The binder covers a patch of sperm-associated antigen 7 homolog, from Eumalacostraca, where two helical stretches expose nonpolar side chains beside loops rich in charged residues. The binder is a nanobody. All structures and binding outcomes here are computed, and none has been measured.

Target sequence: MDLLDSIMSKMAKPPSIDDKQKKLMREQQKVLDEARSKEREELSKFRRQMEQRVHSFILDDRLEKLRLEPMEQVARSVVRDVADVAGLTTYTFGVEGEDRYVMLFKKDYPLDERELHAYRNGLEWDPAQAQRLTAQLAEAQR

Starting nanobody: DVQLVESGGGLVQPGGSLRLSCAASESLSSINRLAWYRQGPGEQRELVAVILDNGFTVYADSVKGRFTISRDNAKNMVYLLMSNLRPEDTAVYYCNRNRRPPWGQGTQVTVSS

Numbering runs sequentially along each chain and follows no antibody scheme. At the start, binder residues L47, V50, F56 and V58 together cover the target's helical residues H55, I58, L59, V85 and A86. Binder R33, Y37 and R99 gather around target D61, while binder N32 and D53 meet the loop bearing target K107. This design is the first running best.

## Candidate 1: R33H

Problem: Binder R33, in CDR1, hydrogen-bonds to the backbone of target I58 and rests against D61. What does histidine do here?

Solution: Predicted binding is greatly reduced, and the nanobody cannot be placed reliably. Histidine is shorter and mostly neutral, so it probably lacks the reach and charge that suit this acidic spot.

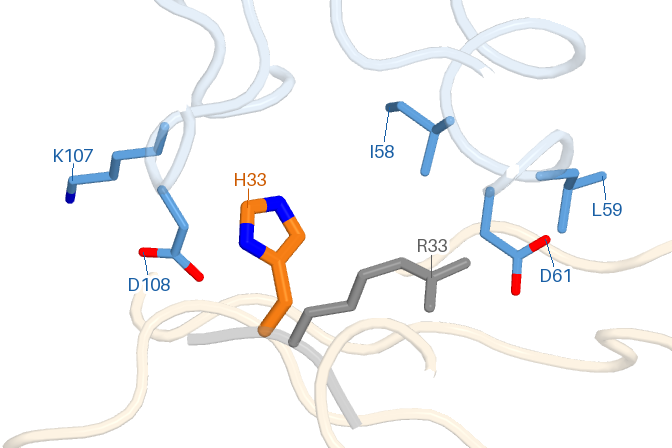
R33H near target I58, L59 and D61, with the old side chain gray, the new one orange and target residues blue. Throughout, dashed lines are the polar contacts of just the one model drawn; a bond that most other predictions lack is treated as absent in the text.

## Candidate 2: L52Y

Problem: Binder L52, in CDR2, only grazes target A86. How does tyrosine fare?

Solution: The mutation sharply reduces predicted binding. No dependable complex emerges, but a rigid ring may be hard to accommodate beside the target helix.

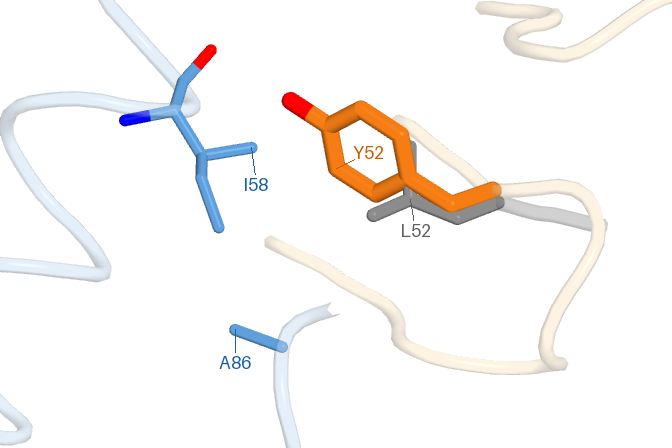
L52Y, overlaid on the earlier design's pose, with target I58 and A86.

## Candidate 3: R33M

Problem: What happens when methionine replaces binder R33, which contacts target D61 and the I58 backbone?

Solution: Predicted binding is greatly reduced, leaving the new contacts uncertain. Methionine is long and flexible, which suggests that those traits cannot substitute for arginine's charged, hydrogen-bonding tip.

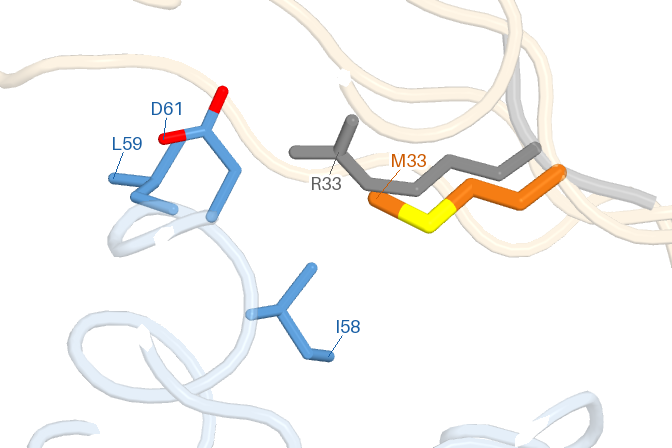
R33M beside target I58, L59 and D61.

## Candidate 4: R33Y+F56L+Y59W

Problem: Binder R33 meets target I58 and D61. In CDR2, F56 lies against target H55, I58, V85 and A86, and Y59 brushes target L59. What follows from R33Y+F56L+Y59W?

Solution: Together they strongly reduce predicted binding, and no clear bound arrangement is found. Losing R33 could be enough, and leucine may cover the helices less fully than phenylalanine, but the effects cannot be separated.

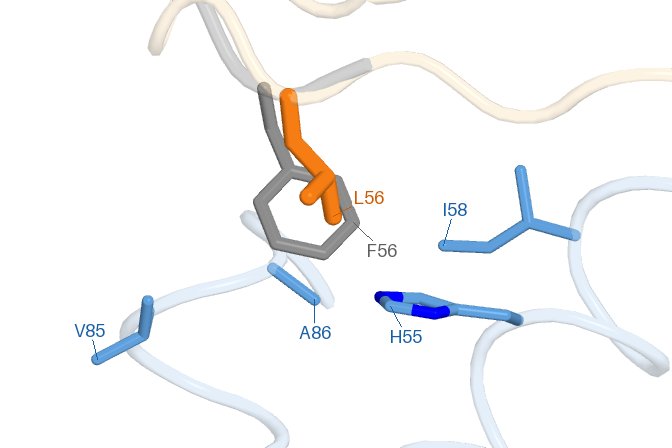
F56L among target H55, I58, V85 and A86.

## Candidate 5: N32R+R33V+N98D

Problem: Binder N32, in CDR1, leans on target K107 and D108. R33 contacts target I58 and D61, and N98, in CDR3, skims that same aspartate. How does N32R+R33V+N98D compare with the running best?

Solution: Predicted binding is reduced by a wide margin, with no trustworthy placement. An arginine next door does not make up for R33 in this combination, and binder D98 may also repel target D61.

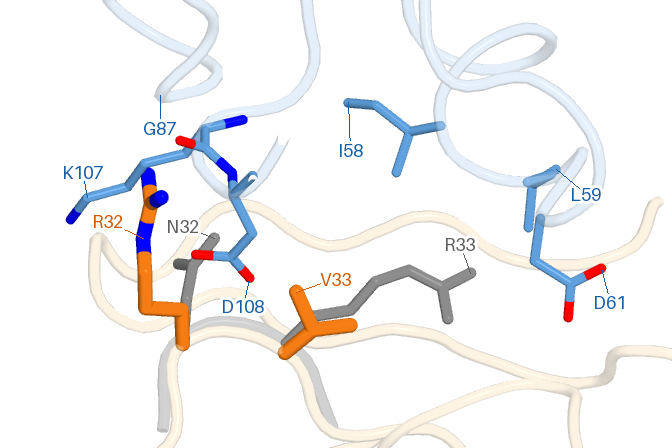
R33V and N32R, overlaid on the earlier design's pose, with target I58, D61, K107 and D108.

## Candidate 6: Y59F

Problem: Binder Y59 makes only glancing contact with target L59. What does removing its hydroxyl do?

Solution: Predicted binding is essentially unchanged, and the mutation is not kept. F59 touches target L59 just as lightly, so the hydroxyl seems to matter little. Elsewhere, binder R99 no longer sits near the similarly charged target R62, without evident benefit.

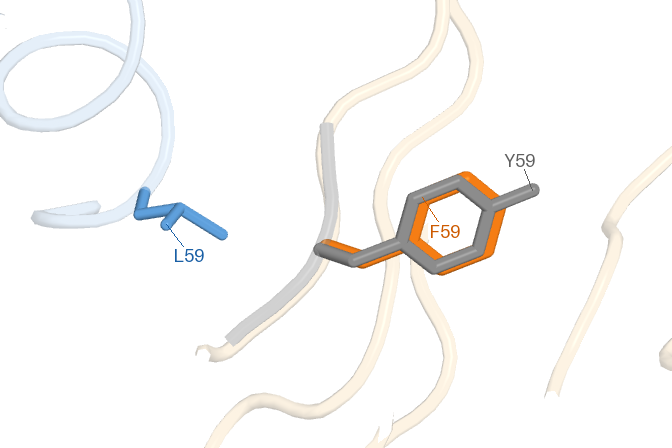
Y59F next to target L59.

## Candidate 7: N32Q+R33K+Y59F

Problem: Binder N32 touches target K107 and D108, R33 meets target I58 and D61, and Y59 grazes target L59. What comes of the chemically conservative set N32Q+R33K+Y59F?

Solution: Predicted binding is heavily reduced, and the bound geometry is unresolved. Y59F alone is neutral, which points to the CDR1 mutations. Lysine keeps the charge but may miss arginine's hydrogen-bonding pattern, although N32Q could also contribute.

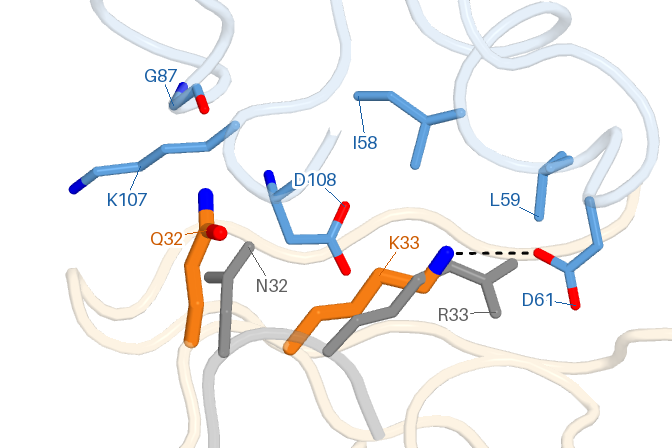
R33K and N32Q with target I58, D61, K107 and D108.

## Candidate 8: N32Y+L34I+N98R

Problem: Binder N32 rests on target K107 and D108, L34 in CDR1 has no lasting target contact, and N98 just reaches target D61. What does N32Y+L34I+N98R do?

Solution: Predicted binding is improved, and this candidate becomes the running best. Y32 retains both contacts and adds a hydrogen bond to the backbone of target G87. R98 forms salt bridges with target E64 and D108, while I34 still has no steady partner. Binder R99 also leaves the vicinity of target R62. The tyrosine's reach and the added charge pairing are plausible causes, though no mutation is tested alone.

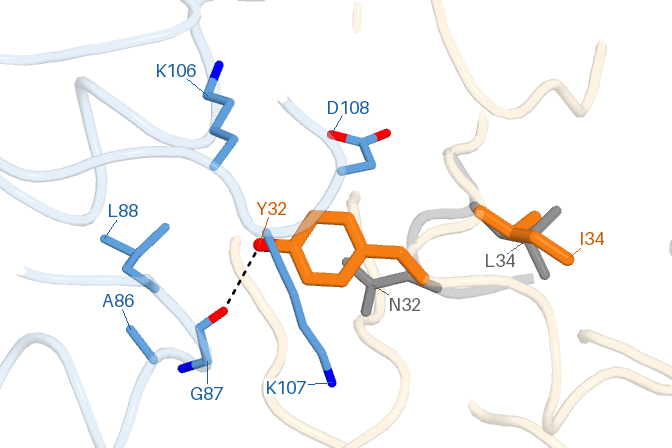
N32Y and L34I with target G87, K106, K107 and D108.

## Candidate 9: F56N

Problem: Binder F56 sits among target H55, I58, V85 and A86. How does asparagine perform there?

Solution: Predicted binding is greatly reduced, and the complex has no convincing arrangement. A small polar amide probably cannot replace a broad ring on this largely nonpolar surface.

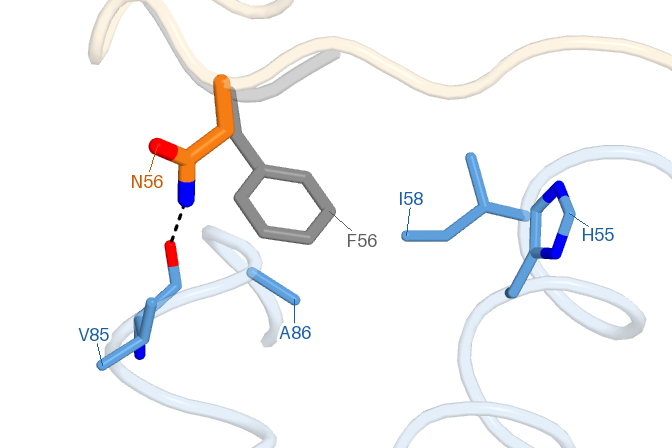
F56N among target H55, I58, V85 and A86.

## Candidate 10: R33P

Problem: In the running best, binder R33 now forms a salt bridge with target D61 and lies near the positive K106. What is the effect of proline?

Solution: It reduces predicted binding. P33 only brushes target D108. Binder Y32 loses its packing against target K107 and D108, and binder L47 lifts off target L59. A new salt bridge from binder R100 to target D108 does not compensate. Besides removing the charge, proline may distort CDR1.

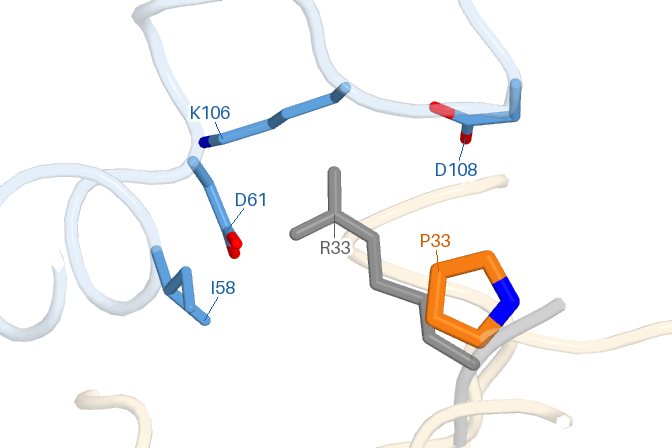
R33P with target I58, D61, K106 and D108.

## Candidate 11: V50L+Y59R+R98W

Problem: Binder V50, in CDR2, presses on target I58, Y59 skims target L59, and R98 pairs with target E64 and D108. Where does V50L+Y59R+R98W lead?

Solution: To greatly reduced predicted binding, with no reliable contacts to inspect. Tryptophan cannot form the salt bridges, and leucine may crowd target I58, but any of the three mutations could be responsible.

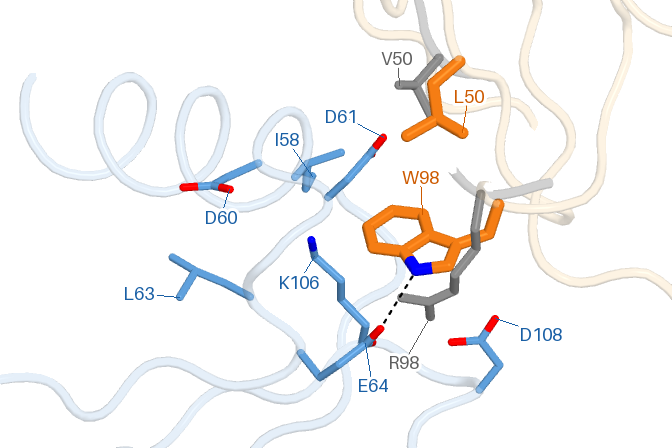
R98W and V50L with target I58, D61, E64 and D108.

## Candidate 12: L52F+R98H+R99A

Problem: Binder L52 lightly touches target I58 and A86, and R98 bridges to target E64 and D108. R99, also in CDR3, lies against target D61 and makes a backbone hydrogen bond to it. How does L52F+R98H+R99A fare?

Solution: Predicted binding is sharply reduced, and the nanobody's position is uncertain. Likely suspects are another ring at position 52 and the lost charge at 98. The share due to R99A is unknown.

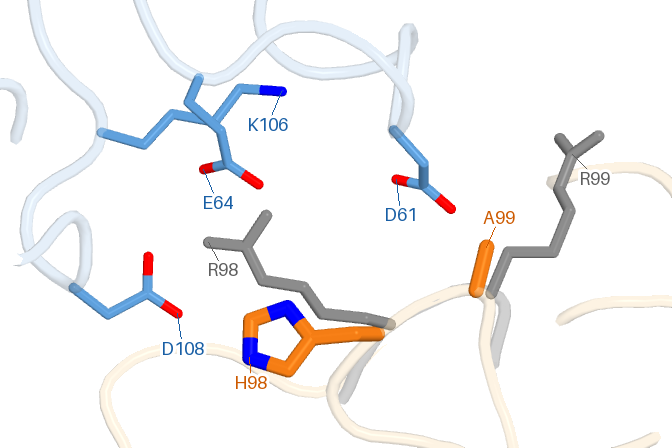
R98H and R99A, overlaid on the earlier design's pose, with target D61, E64, K106 and D108.

## Candidate 13: Y32D

Problem: Binder Y32 hydrogen-bonds to the backbone of target G87 and lies along K107 and D108. What happens with aspartate?

Solution: There is a large reduction in predicted binding, and no well-defined complex. Aspartate is probably too short to reach target G87, and it would bring a negative charge close to D108.

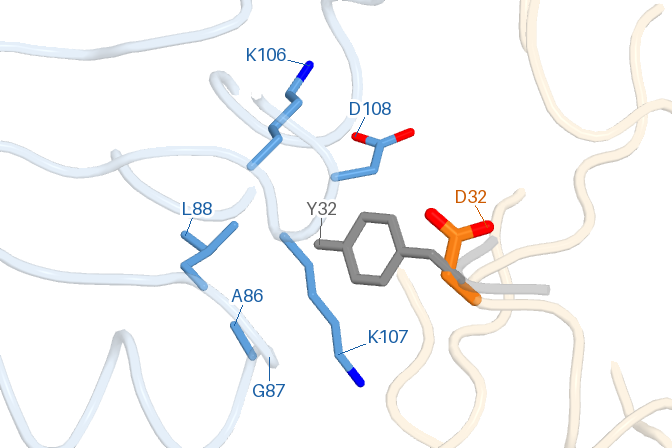
Y32D beside target G87, K106, K107 and D108.

## Candidate 14: R99G

Problem: Binder R99 engages target D61 through packing and a backbone hydrogen bond. What does removing the side chain do?

Solution: Predicted binding is improved, so R99G joins the running best. G99 keeps only faint contact with target D61, but neighbouring binder R100 gains a salt bridge with target E64. Glycine's flexibility may let CDR3 settle into a more favorable shape.

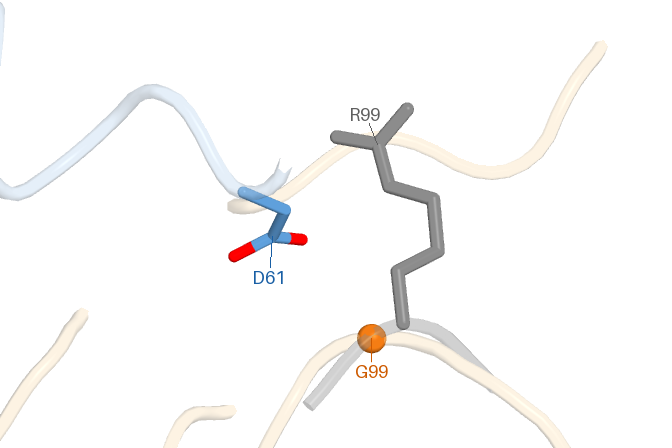
R99G next to target D61.

## Candidate 15: L52M

Problem: Binder L52 grazes target I58 and A86. How does methionine compare?

Solution: Methionine improves predicted binding and is carried forward. M52 still touches those residues only lightly, and now brushes target G87 too. Binder Y32 gains packing against target G87 and a hydrogen bond to the K107 backbone. Binder R33 gains a salt bridge with target E64, while binder D53 loses its bridge to target K107. A flexible, unbranched chain may let nearby loops seat more closely than leucine or an aromatic ring allows.

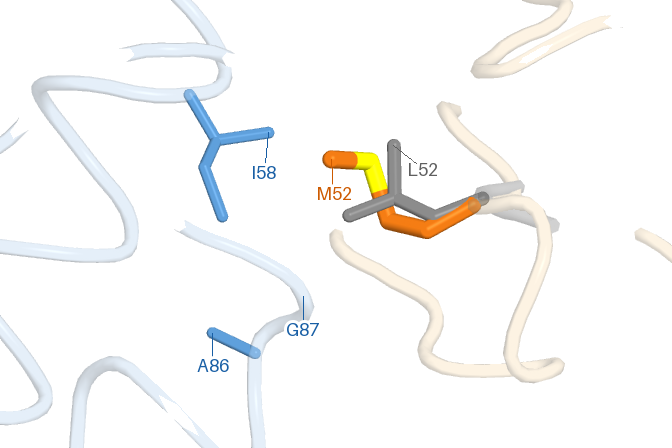
L52M with target I58, A86 and G87.

## Candidate 16: Y32D

Problem: Binder Y32 now hydrogen-bonds to the backbones of target G87 and K107, and lies against both as well as K106 and D108. What does aspartate do in this setting?

Solution: Predicted binding is reduced, though less severely than in candidate 13, and tyrosine stays. D32 still touches target K107 and D108, but loses both hydrogen bonds and puts its charge beside the acidic D108, which probably explains the drop. Binder R33 trades target E64 and D108 for D61 and the I58 backbone, and binder D53 regains its salt bridge with target K107.

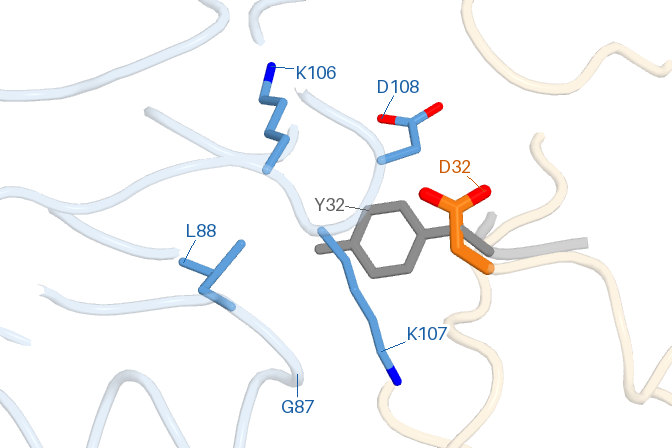
Y32D with target G87, L88, K106, K107 and D108.

## What this target wants

The best design overall is candidate 15, which carries N32Y+L34I+L52M+N98R+R99G. Its predicted binding is greatly improved over the start, and its interface is modelled with confidence.

Final nanobody: DVQLVESGGGLVQPGGSLRLSCAASESLSSIYRIAWYRQGPGEQRELVAVIMDNGFTVYADSVKGRFTISRDNAKNMVYLLMSNLRPEDTAVYYCNRRGRPPWGQGTQVTVSS

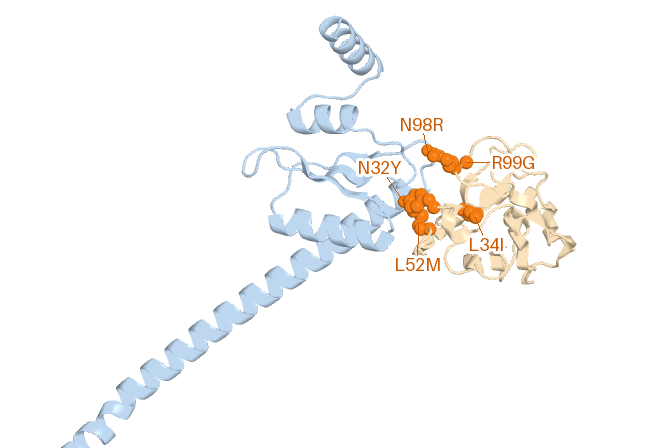
The whole final complex, with the target pale blue, the binder pale orange and side chains that differ from the start as orange spheres.

On the target's helices, the predictions favor nonpolar cover. Binder F56 spans target H55, I58, V85 and A86, supported by binder L47, V50 and V58 around target I58 and L59. Hydrogen bonds border this patch, from binder Y37 to target D61 and from binder N54 to the backbone of target V85.

At the target's loops, they favor tyrosine at binder position 32, for packing and backbone hydrogen bonds, and arginine at 33, which pairs with target E64 and D108 despite lying against K106. Flexible methionine at 52 and glycine at 99 appear to help indirectly. Arginine at 98 is less certain: it is never varied alone, and its salt bridges are not among the final design's main contacts.

The predictions argue against replacing R33, since every candidate that does so loses ground. They also disfavor aspartate at binder position 32, a small polar residue at 56 and, probably, an aromatic ring at 52.